# Side-chain swaps in a minibinder against a Cytophagales amino acid aminotransferase

The starting design is a 91-residue helical minibinder that lays its second helix across a loop-rich surface of an amino acid aminotransferase from Cytophagales. All structures and binding outcomes here are computational predictions, not experimental measurements.

Target sequence: MKRVLFLAVIVSFAAISSKAQGYTVFGESFKPGNSLVNVNDLTEEMKDMTVEVKGEVVEVCQVKGCWMKIKMDNGETMRVTFKDYGFFMPKDLAGNSIIFKGVPTVATTSVEDLQHYAKDAGRSDAEVAQITQPKVEMTFEATGVLVPAAF

Starting binder: MSELEREIREIIRKVLEEGYEDLLELYGKGDSAEFRQDVYEGEKAYAMLLFMKEKGKEKLSEEVLKLFKEVMYELAEEVFARLEEDKKAQQ

This is the structural model for those sequences.
């Protein structure tokens, strides 16, 4: 475990070297502006607008760090992905408050993909056949993330 | 098999092999469908990153994206079978 994290840190080392004022920068660097938004205040009208958001990370993809989930007051989470797969998050980021910049968007997972996932997980043909609607969710595509330097 | 498909297959195999021990540690500890989706999407995303670094982002045509999806589905099945066998051997 610890030795695997060491190897992952080496791969991400160039992004970490961009530290300024208590943050480690992943992706494109930015300085938070006066219009920093709490994740709970995001609205549909902000779709396709570049925004800067503050939120608490509750989960990071343990396979490659290619998504994270941000806590929302309504007991739900918002999934965040990273533009053009240009950077990934540390797998141990959960529990930390971060600032991220990017665009709220709508993600659709096709019926075909949902059925493939279910089939490969061992679901019955009857269970797979019950998947008839795509999964549509509001997500966020981030171009930059500021992480507390001491997390 | 085209030269392009062979190259994409080699990148995906490298990514899956390099990440194998991490996948073995995760295997069986959470929801199975979610784990498999993360492997398909996360390993594919990393393989595409490596492809872009070597070939340039403009080379990610619709054909290339389709090949990444198709080859990842094929090779991930081999990994899932191997994970099942290796997990049994740890019992």

On binder helix 2, Asp38, Glu43, Ala45, Tyr46 and Met48 cover the target loops around Val63, Trp67, Tyr85 and Phe88, while binder Arg36, Gln37 and Tyr40 meet the target helix carrying Tyr117 and Asp120. Binder helix 1 adds packing against target Val63, and helix 3 reaches target Asp113. Every swap is in the binder, and each variant is built on and compared with the incumbent, the best design so far.

## p.Tyr40Val/p.Glu41Trp

The p.Tyr40Val/p.Glu41Trp variant ranks worse than the starting design. Binder Tyr40 originally lies against target Tyr117 and hydrogen-bonds to Asp120, while binder Glu41 bonds to target Arg79 and Tyr117. The replacements lack the hydroxyl and carboxylate involved, a plausible cost, though the variant cannot be placed reliably.

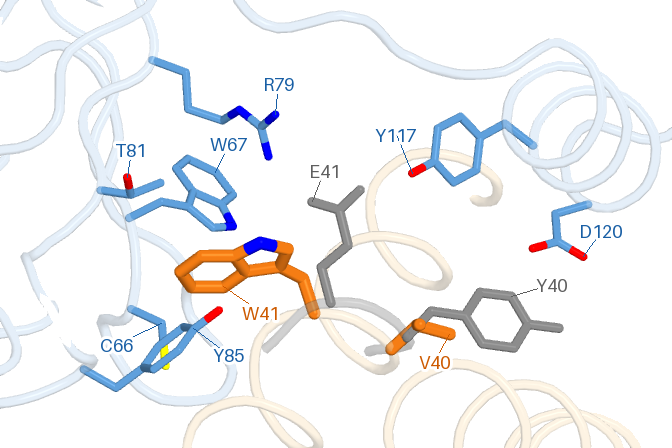
The p.Tyr40Val/p.Glu41Trp swaps near target Arg79, Tyr117 and Asp120, with old side chains gray, new ones orange and target residues blue. Throughout, dashed lines are the polar contacts of just the one model drawn; the discussion ignores those that don't recur across predictions.

## p.Glu25Gln/p.Gly42Ile

Introducing p.Glu25Gln/p.Gly42Ile is predicted to impair binding. Binder Glu25 has no consistent partner, and Gly42 grazes target Lys64 and Cys66. A branched isoleucine may crowd that loop, but the variant's position is too uncertain to show this.

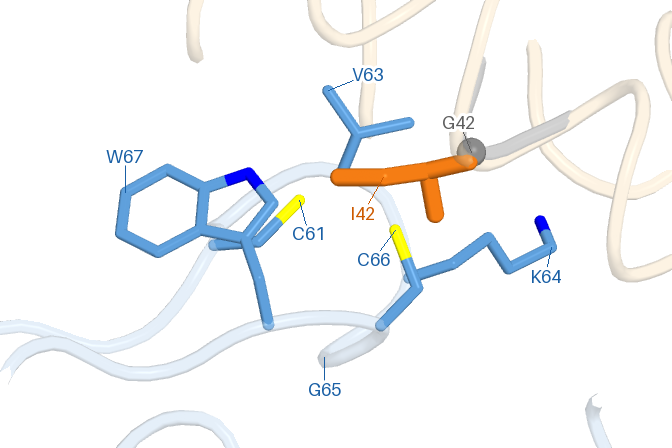
The p.Gly42Ile swap overlaid on the incumbent's pose, beside target Lys64, Cys66 and Trp67.

## p.Asp22Leu/p.Tyr40Ile

With p.Asp22Leu/p.Tyr40Ile, the design ranks lower. Leucine removes a negative charge near target Lys91, and isoleucine cannot reproduce the tyrosine's hydrogen bond to target Asp120. Either loss could matter, and no dependable binding geometry emerges.

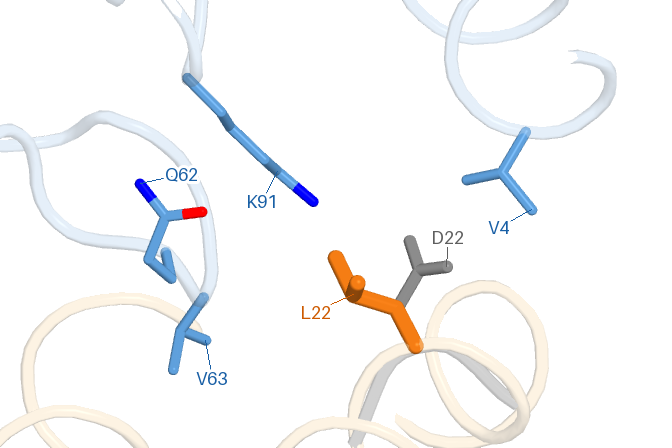
The p.Asp22Leu swap overlaid on the incumbent's pose, near target Gln62, Val63 and Lys91.

## p.Glu41Asp/p.Leu49Asp

With p.Glu41Asp/p.Leu49Asp, predicted binding is essentially unchanged, and the pair is not kept. The shorter binder Asp41 loses its links to target Arg79 and Tyr117, while binder Asp49, like the leucine, only skims the target's Tyr85 loop. Binder Lys57 also parts from target Asp84. Both lost salt bridges therefore seem dispensable, unless something compensates for them.

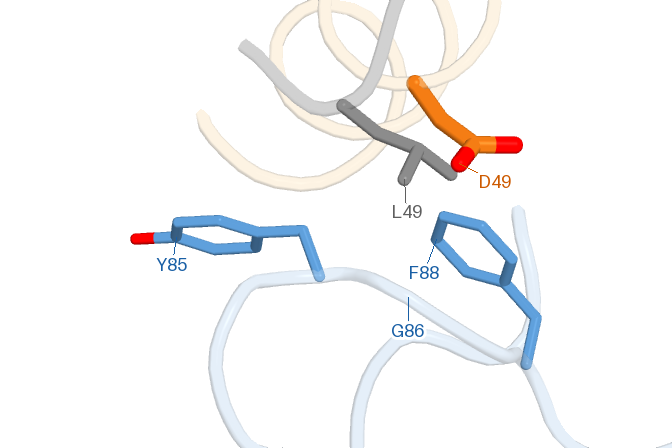
The p.Leu49Asp swap with target Tyr85, Gly86 and Phe88.

## p.Glu41Asp/p.Glu77Trp

The combination p.Glu41Asp/p.Glu77Trp ranks worse. Tryptophan removes a like charge near target Asp120 but adds considerable bulk. Because binder Asp41 is tolerated in the preceding pair, suspicion falls on the tryptophan or the combination, although the modelled complex is unreliable.

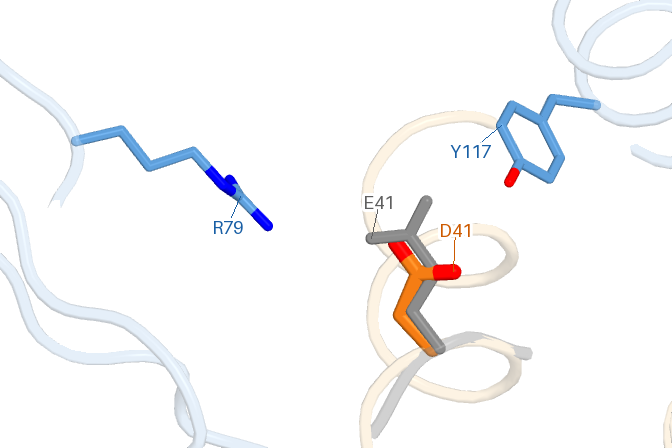
The p.Glu41Asp swap superposed on the incumbent's pose, with target Arg79 and Tyr117.

## p.Tyr40Met/p.Glu41Asp

Together, p.Tyr40Met/p.Glu41Asp are predicted to impair binding. Methionine is hydrophobic but offers neither a ring for target Tyr117 nor a hydroxyl for target Asp120. That may matter more than shortening binder Glu41, though the variant has no trustworthy placement.

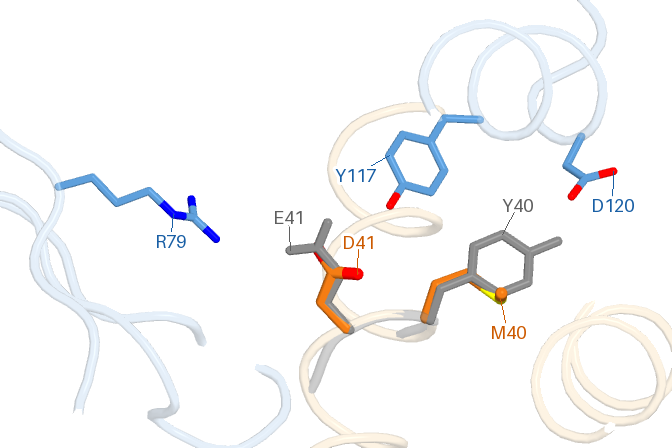
The p.Tyr40Met/p.Glu41Asp swaps superposed on the incumbent's pose, near target Arg79, Tyr117 and Asp120.

## p.Asp38Ile/p.Tyr46Leu

The p.Asp38Ile/p.Tyr46Leu variant ranks lower. In the incumbent, Asp38 nestles among target Cys61, Val63 and Trp67, hydrogen-bonding to the last, and binder Tyr46 rests on target Lys64 and Phe88. The new contacts are unresolved, but losing a hydrogen-bond acceptor and an aromatic face could weaken both patches.

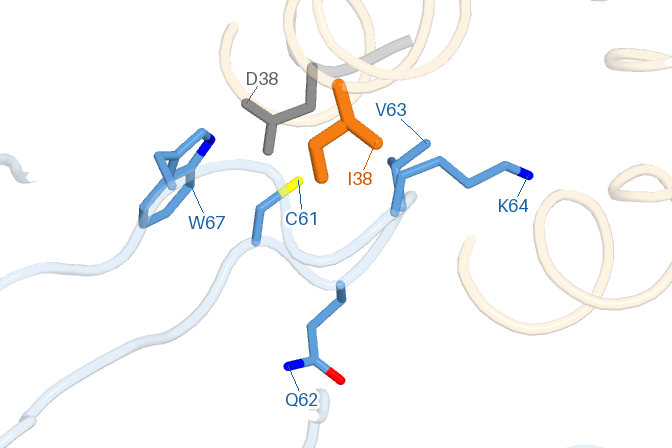
The p.Asp38Ile swap overlaid on the incumbent's pose, among target Cys61, Val63 and Trp67.

## p.Asp31Pro/p.Tyr46Asn

The pair p.Asp31Pro/p.Tyr46Asn is predicted to impair binding. Binder Asp31 has no stable target contact, but proline could constrain its loop, and asparagine offers less surface than tyrosine to target Lys64 and Phe88. Without a well-defined complex, both explanations remain tentative.

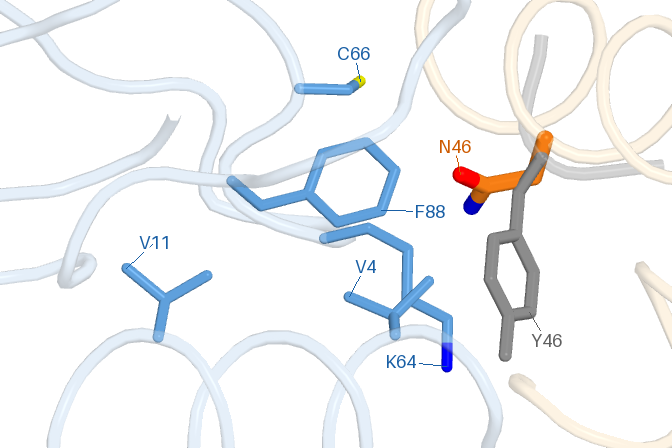
The p.Tyr46Asn swap with target Lys64, Cys66 and Phe88.

## p.Glu25Leu/p.Glu77Asp

The design carrying p.Glu25Leu/p.Glu77Asp ranks worse. Binder Glu25 has no regular target partner to lose, and Asp77 retains the charge that lies near target Asp120 in the incumbent. The variant's placement is uncertain, and the contacts do not explain the result.

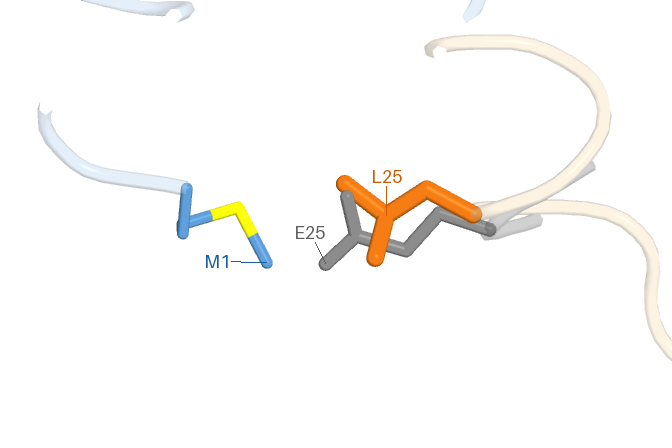
The p.Glu25Leu swap overlaid on the incumbent's pose, with target Met1.

## p.Asp22Tyr/p.Tyr73Gln

After p.Asp22Tyr/p.Tyr73Gln, the design ranks lower. Binder Tyr73 originally hydrogen-bonds to target Asp113 and leans on His116 and Tyr117, a dual role that glutamine may not fill. Binder Tyr22 also adds bulk near target Lys91, but the new contacts cannot be established.

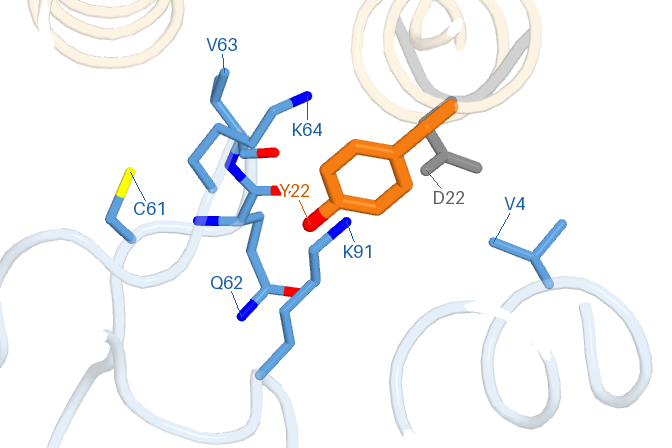
The p.Asp22Tyr swap overlaid on the incumbent's pose, near target Gln62, Val63 and Lys91.

## p.Arg36Trp/p.Leu49Lys

The p.Arg36Trp/p.Leu49Lys variant ranks far better and becomes the incumbent. Binder Trp36 preserves the arginine's packing against target Asp120 and Ala121 and its hydrogen bond to the Asp120 backbone. Binder Lys49 turns a glancing contact into packing against target Tyr85 and Phe88, with a hydrogen bond to the Tyr85 backbone.

The rigid indole may suit the helix surface, while lysine can lay its hydrocarbon stem along aromatic rings and reach a carbonyl with its tip. Contacts also shift at binder Ala33 and Asp38, and neither swap can be credited alone.

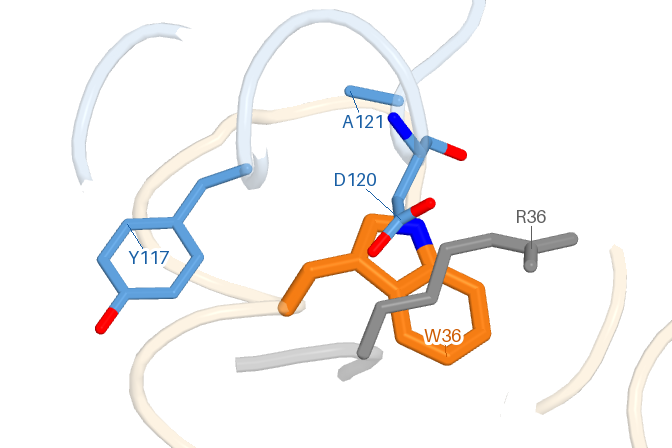
The p.Arg36Trp swap with target Tyr117, Asp120 and Ala121.

## p.Tyr40Val/p.Lys69Arg

Adding p.Tyr40Val/p.Lys69Arg is predicted to impair binding severely. Binder Arg69 keeps the salt bridge to target Asp113. Binder Val40, however, merely brushes target Tyr117, whereas tyrosine covers His116, Tyr117 and Asp120 and hydrogen-bonds to the last. Losing the tyrosine is the likelier cause, consistent with every earlier replacement there, although none tests it alone.

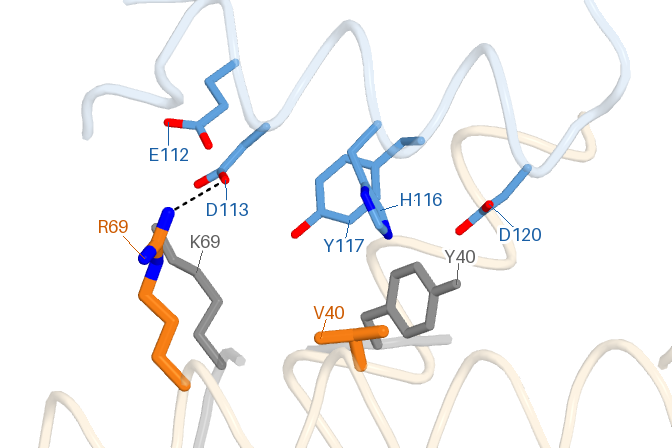
The p.Tyr40Val/p.Lys69Arg swaps with target Asp113, His116, Tyr117 and Asp120.

## p.Asp22Asn/p.Ser32Gln

With p.Asp22Asn/p.Ser32Gln, the design ranks higher, and both swaps are carried forward. Binder Asp22 only grazes the target, but Asn22 hydrogen-bonds to the backbone of target Gln62 and Val63, plausibly because an amide can donate as well as accept. The longer binder Gln32 settles against target Ala121, which serine scarcely reaches. Binder Leu26 and Asp38 also regain packing against target Val63, so either patch could account for the gain.

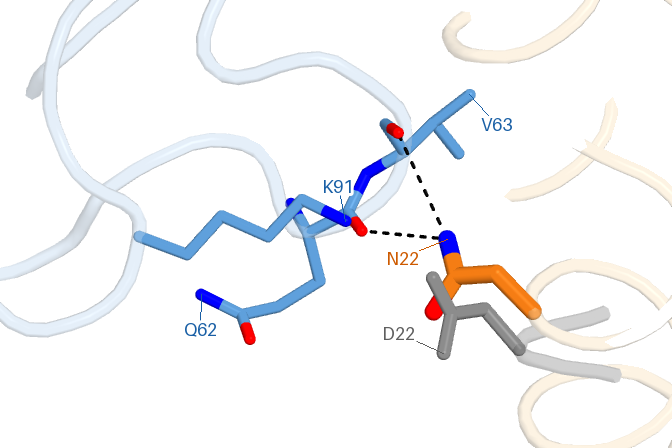
The p.Asp22Asn swap with target Gln62, Val63 and Lys91.

## p.Leu26Tyr/p.Glu77Asn

The p.Leu26Tyr/p.Glu77Asn variant ranks far lower. Binder Tyr26 gains a hydrogen bond to target Gln62 but gives up the leucine's contact with Val63, while binder Asn77 remains peripheral. Farther away, binder Ala45 and Lys49 separate from target Phe88, and binder Met52 from target Tyr85. The larger ring may shift the binder enough to loosen that aromatic patch.

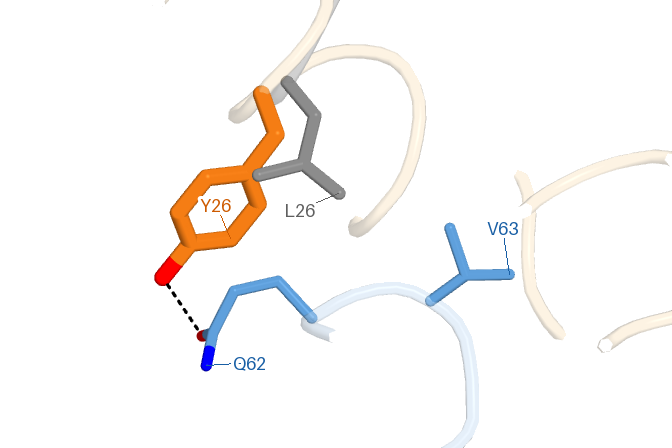
The p.Leu26Tyr swap with target Gln62 and Val63.

## p.Asp38Glu/p.Met48Ala

Introducing p.Asp38Glu/p.Met48Ala is predicted to impair binding greatly. Binder Glu38 keeps the aspartate's neighbours but loses its hydrogen bond to target Trp67, suggesting that the extra methylene misplaces the carboxylate. Binder Ala48 still meets target Tyr85, though with less surface than methionine offers. Both changes may contribute.

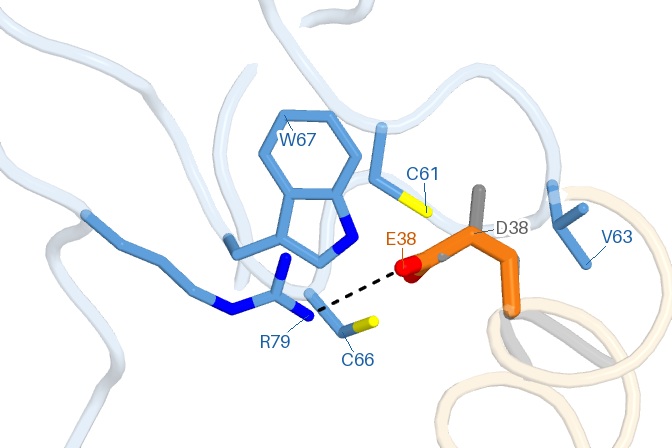
The p.Asp38Glu swap among target Cys61, Val63 and Trp67.

## p.Ala45Gln/p.Met52Leu

The design with p.Ala45Gln/p.Met52Leu ranks better and takes over as the incumbent. Binder Gln45 lies against target Tyr85 and Phe88, and binder Leu52 against target Tyr85, just as their predecessors do. Glutamine may cover the rings more fully and leucine is less flexible than methionine, but the unchanged partners leave the gain unexplained.

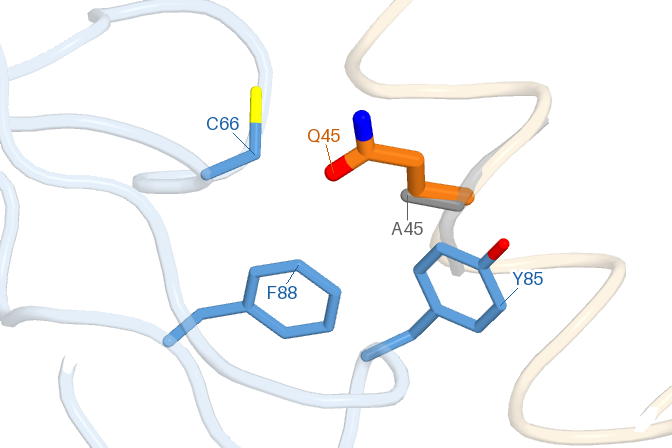
The p.Ala45Gln swap with target Cys66, Tyr85 and Phe88.

## p.Asp38Met/p.Gln45Leu

The combination p.Asp38Met/p.Gln45Leu ranks far worse. Binder Met38 loses the hydrogen bond to target Trp67 and trades Val63 for Gln62, while binder Leu45 trades target Phe88 for Cys66. Binder Asn22 and Leu26 also lose hold of target Val63, and binder Glu43 no longer packs against target Lys64. Added hydrophobicity apparently cannot offset the disturbed fit along this loop.

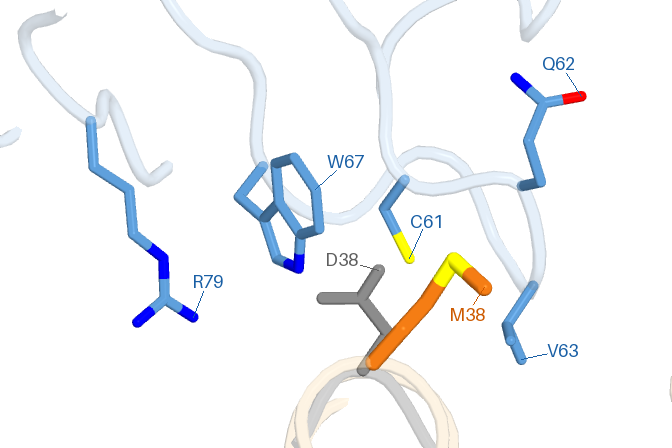
The p.Asp38Met swap among target Cys61, Gln62, Val63 and Trp67.

## The final design and what the target favors

The best design overall carries p.Asp22Asn/p.Ser32Gln/p.Arg36Trp/p.Ala45Gln/p.Leu49Lys/p.Met52Leu. It ranks far better than the start, and its interface is predicted with confidence.

Final binder: MSELEREIREIIRKVLEEGYENLLELYGKGDQAEFWQDVYEGEKQYAMKLFLKEKGKEKLSEEVLKLFKEVMYELAEEVFARLEEDKKAQQ

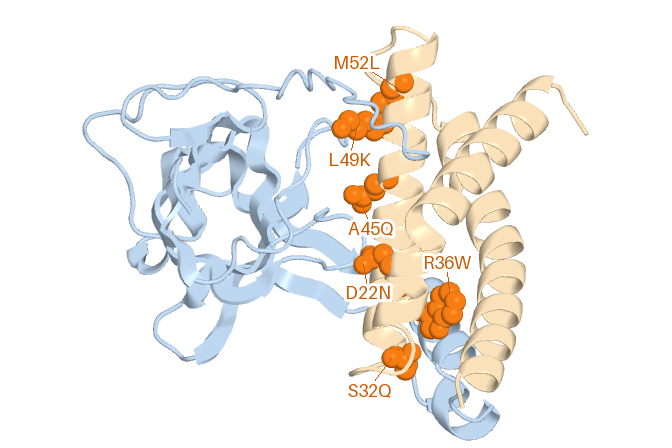
The final complex, with the target pale blue, the binder pale orange and side chains that differ from the start as orange spheres.

The predictions favor a binder that holds three patches at once, although paired swaps make each individual preference an inference. Against the target helix from Asp113 to Ala121, they favor aromatics that also hydrogen-bond, namely binder Trp36, Tyr40 and Tyr73, supported by Gln32 and Lys69. Along the target loop from Cys61 to Trp67, they favor short polar groups, binder Asn22 and Asp38, beside Leu26 and a compact Gly42. Over target Tyr85 and Phe88, they favor side chains large enough to cover the rings, whether polar or not: binder Gln45, Tyr46, Met48, Lys49 and Leu52.

The changes to avoid, on these predictions, are replacing the binder's interface tyrosines, making position 38 longer or hydrophobic, and adding bulk at positions 26 or 42.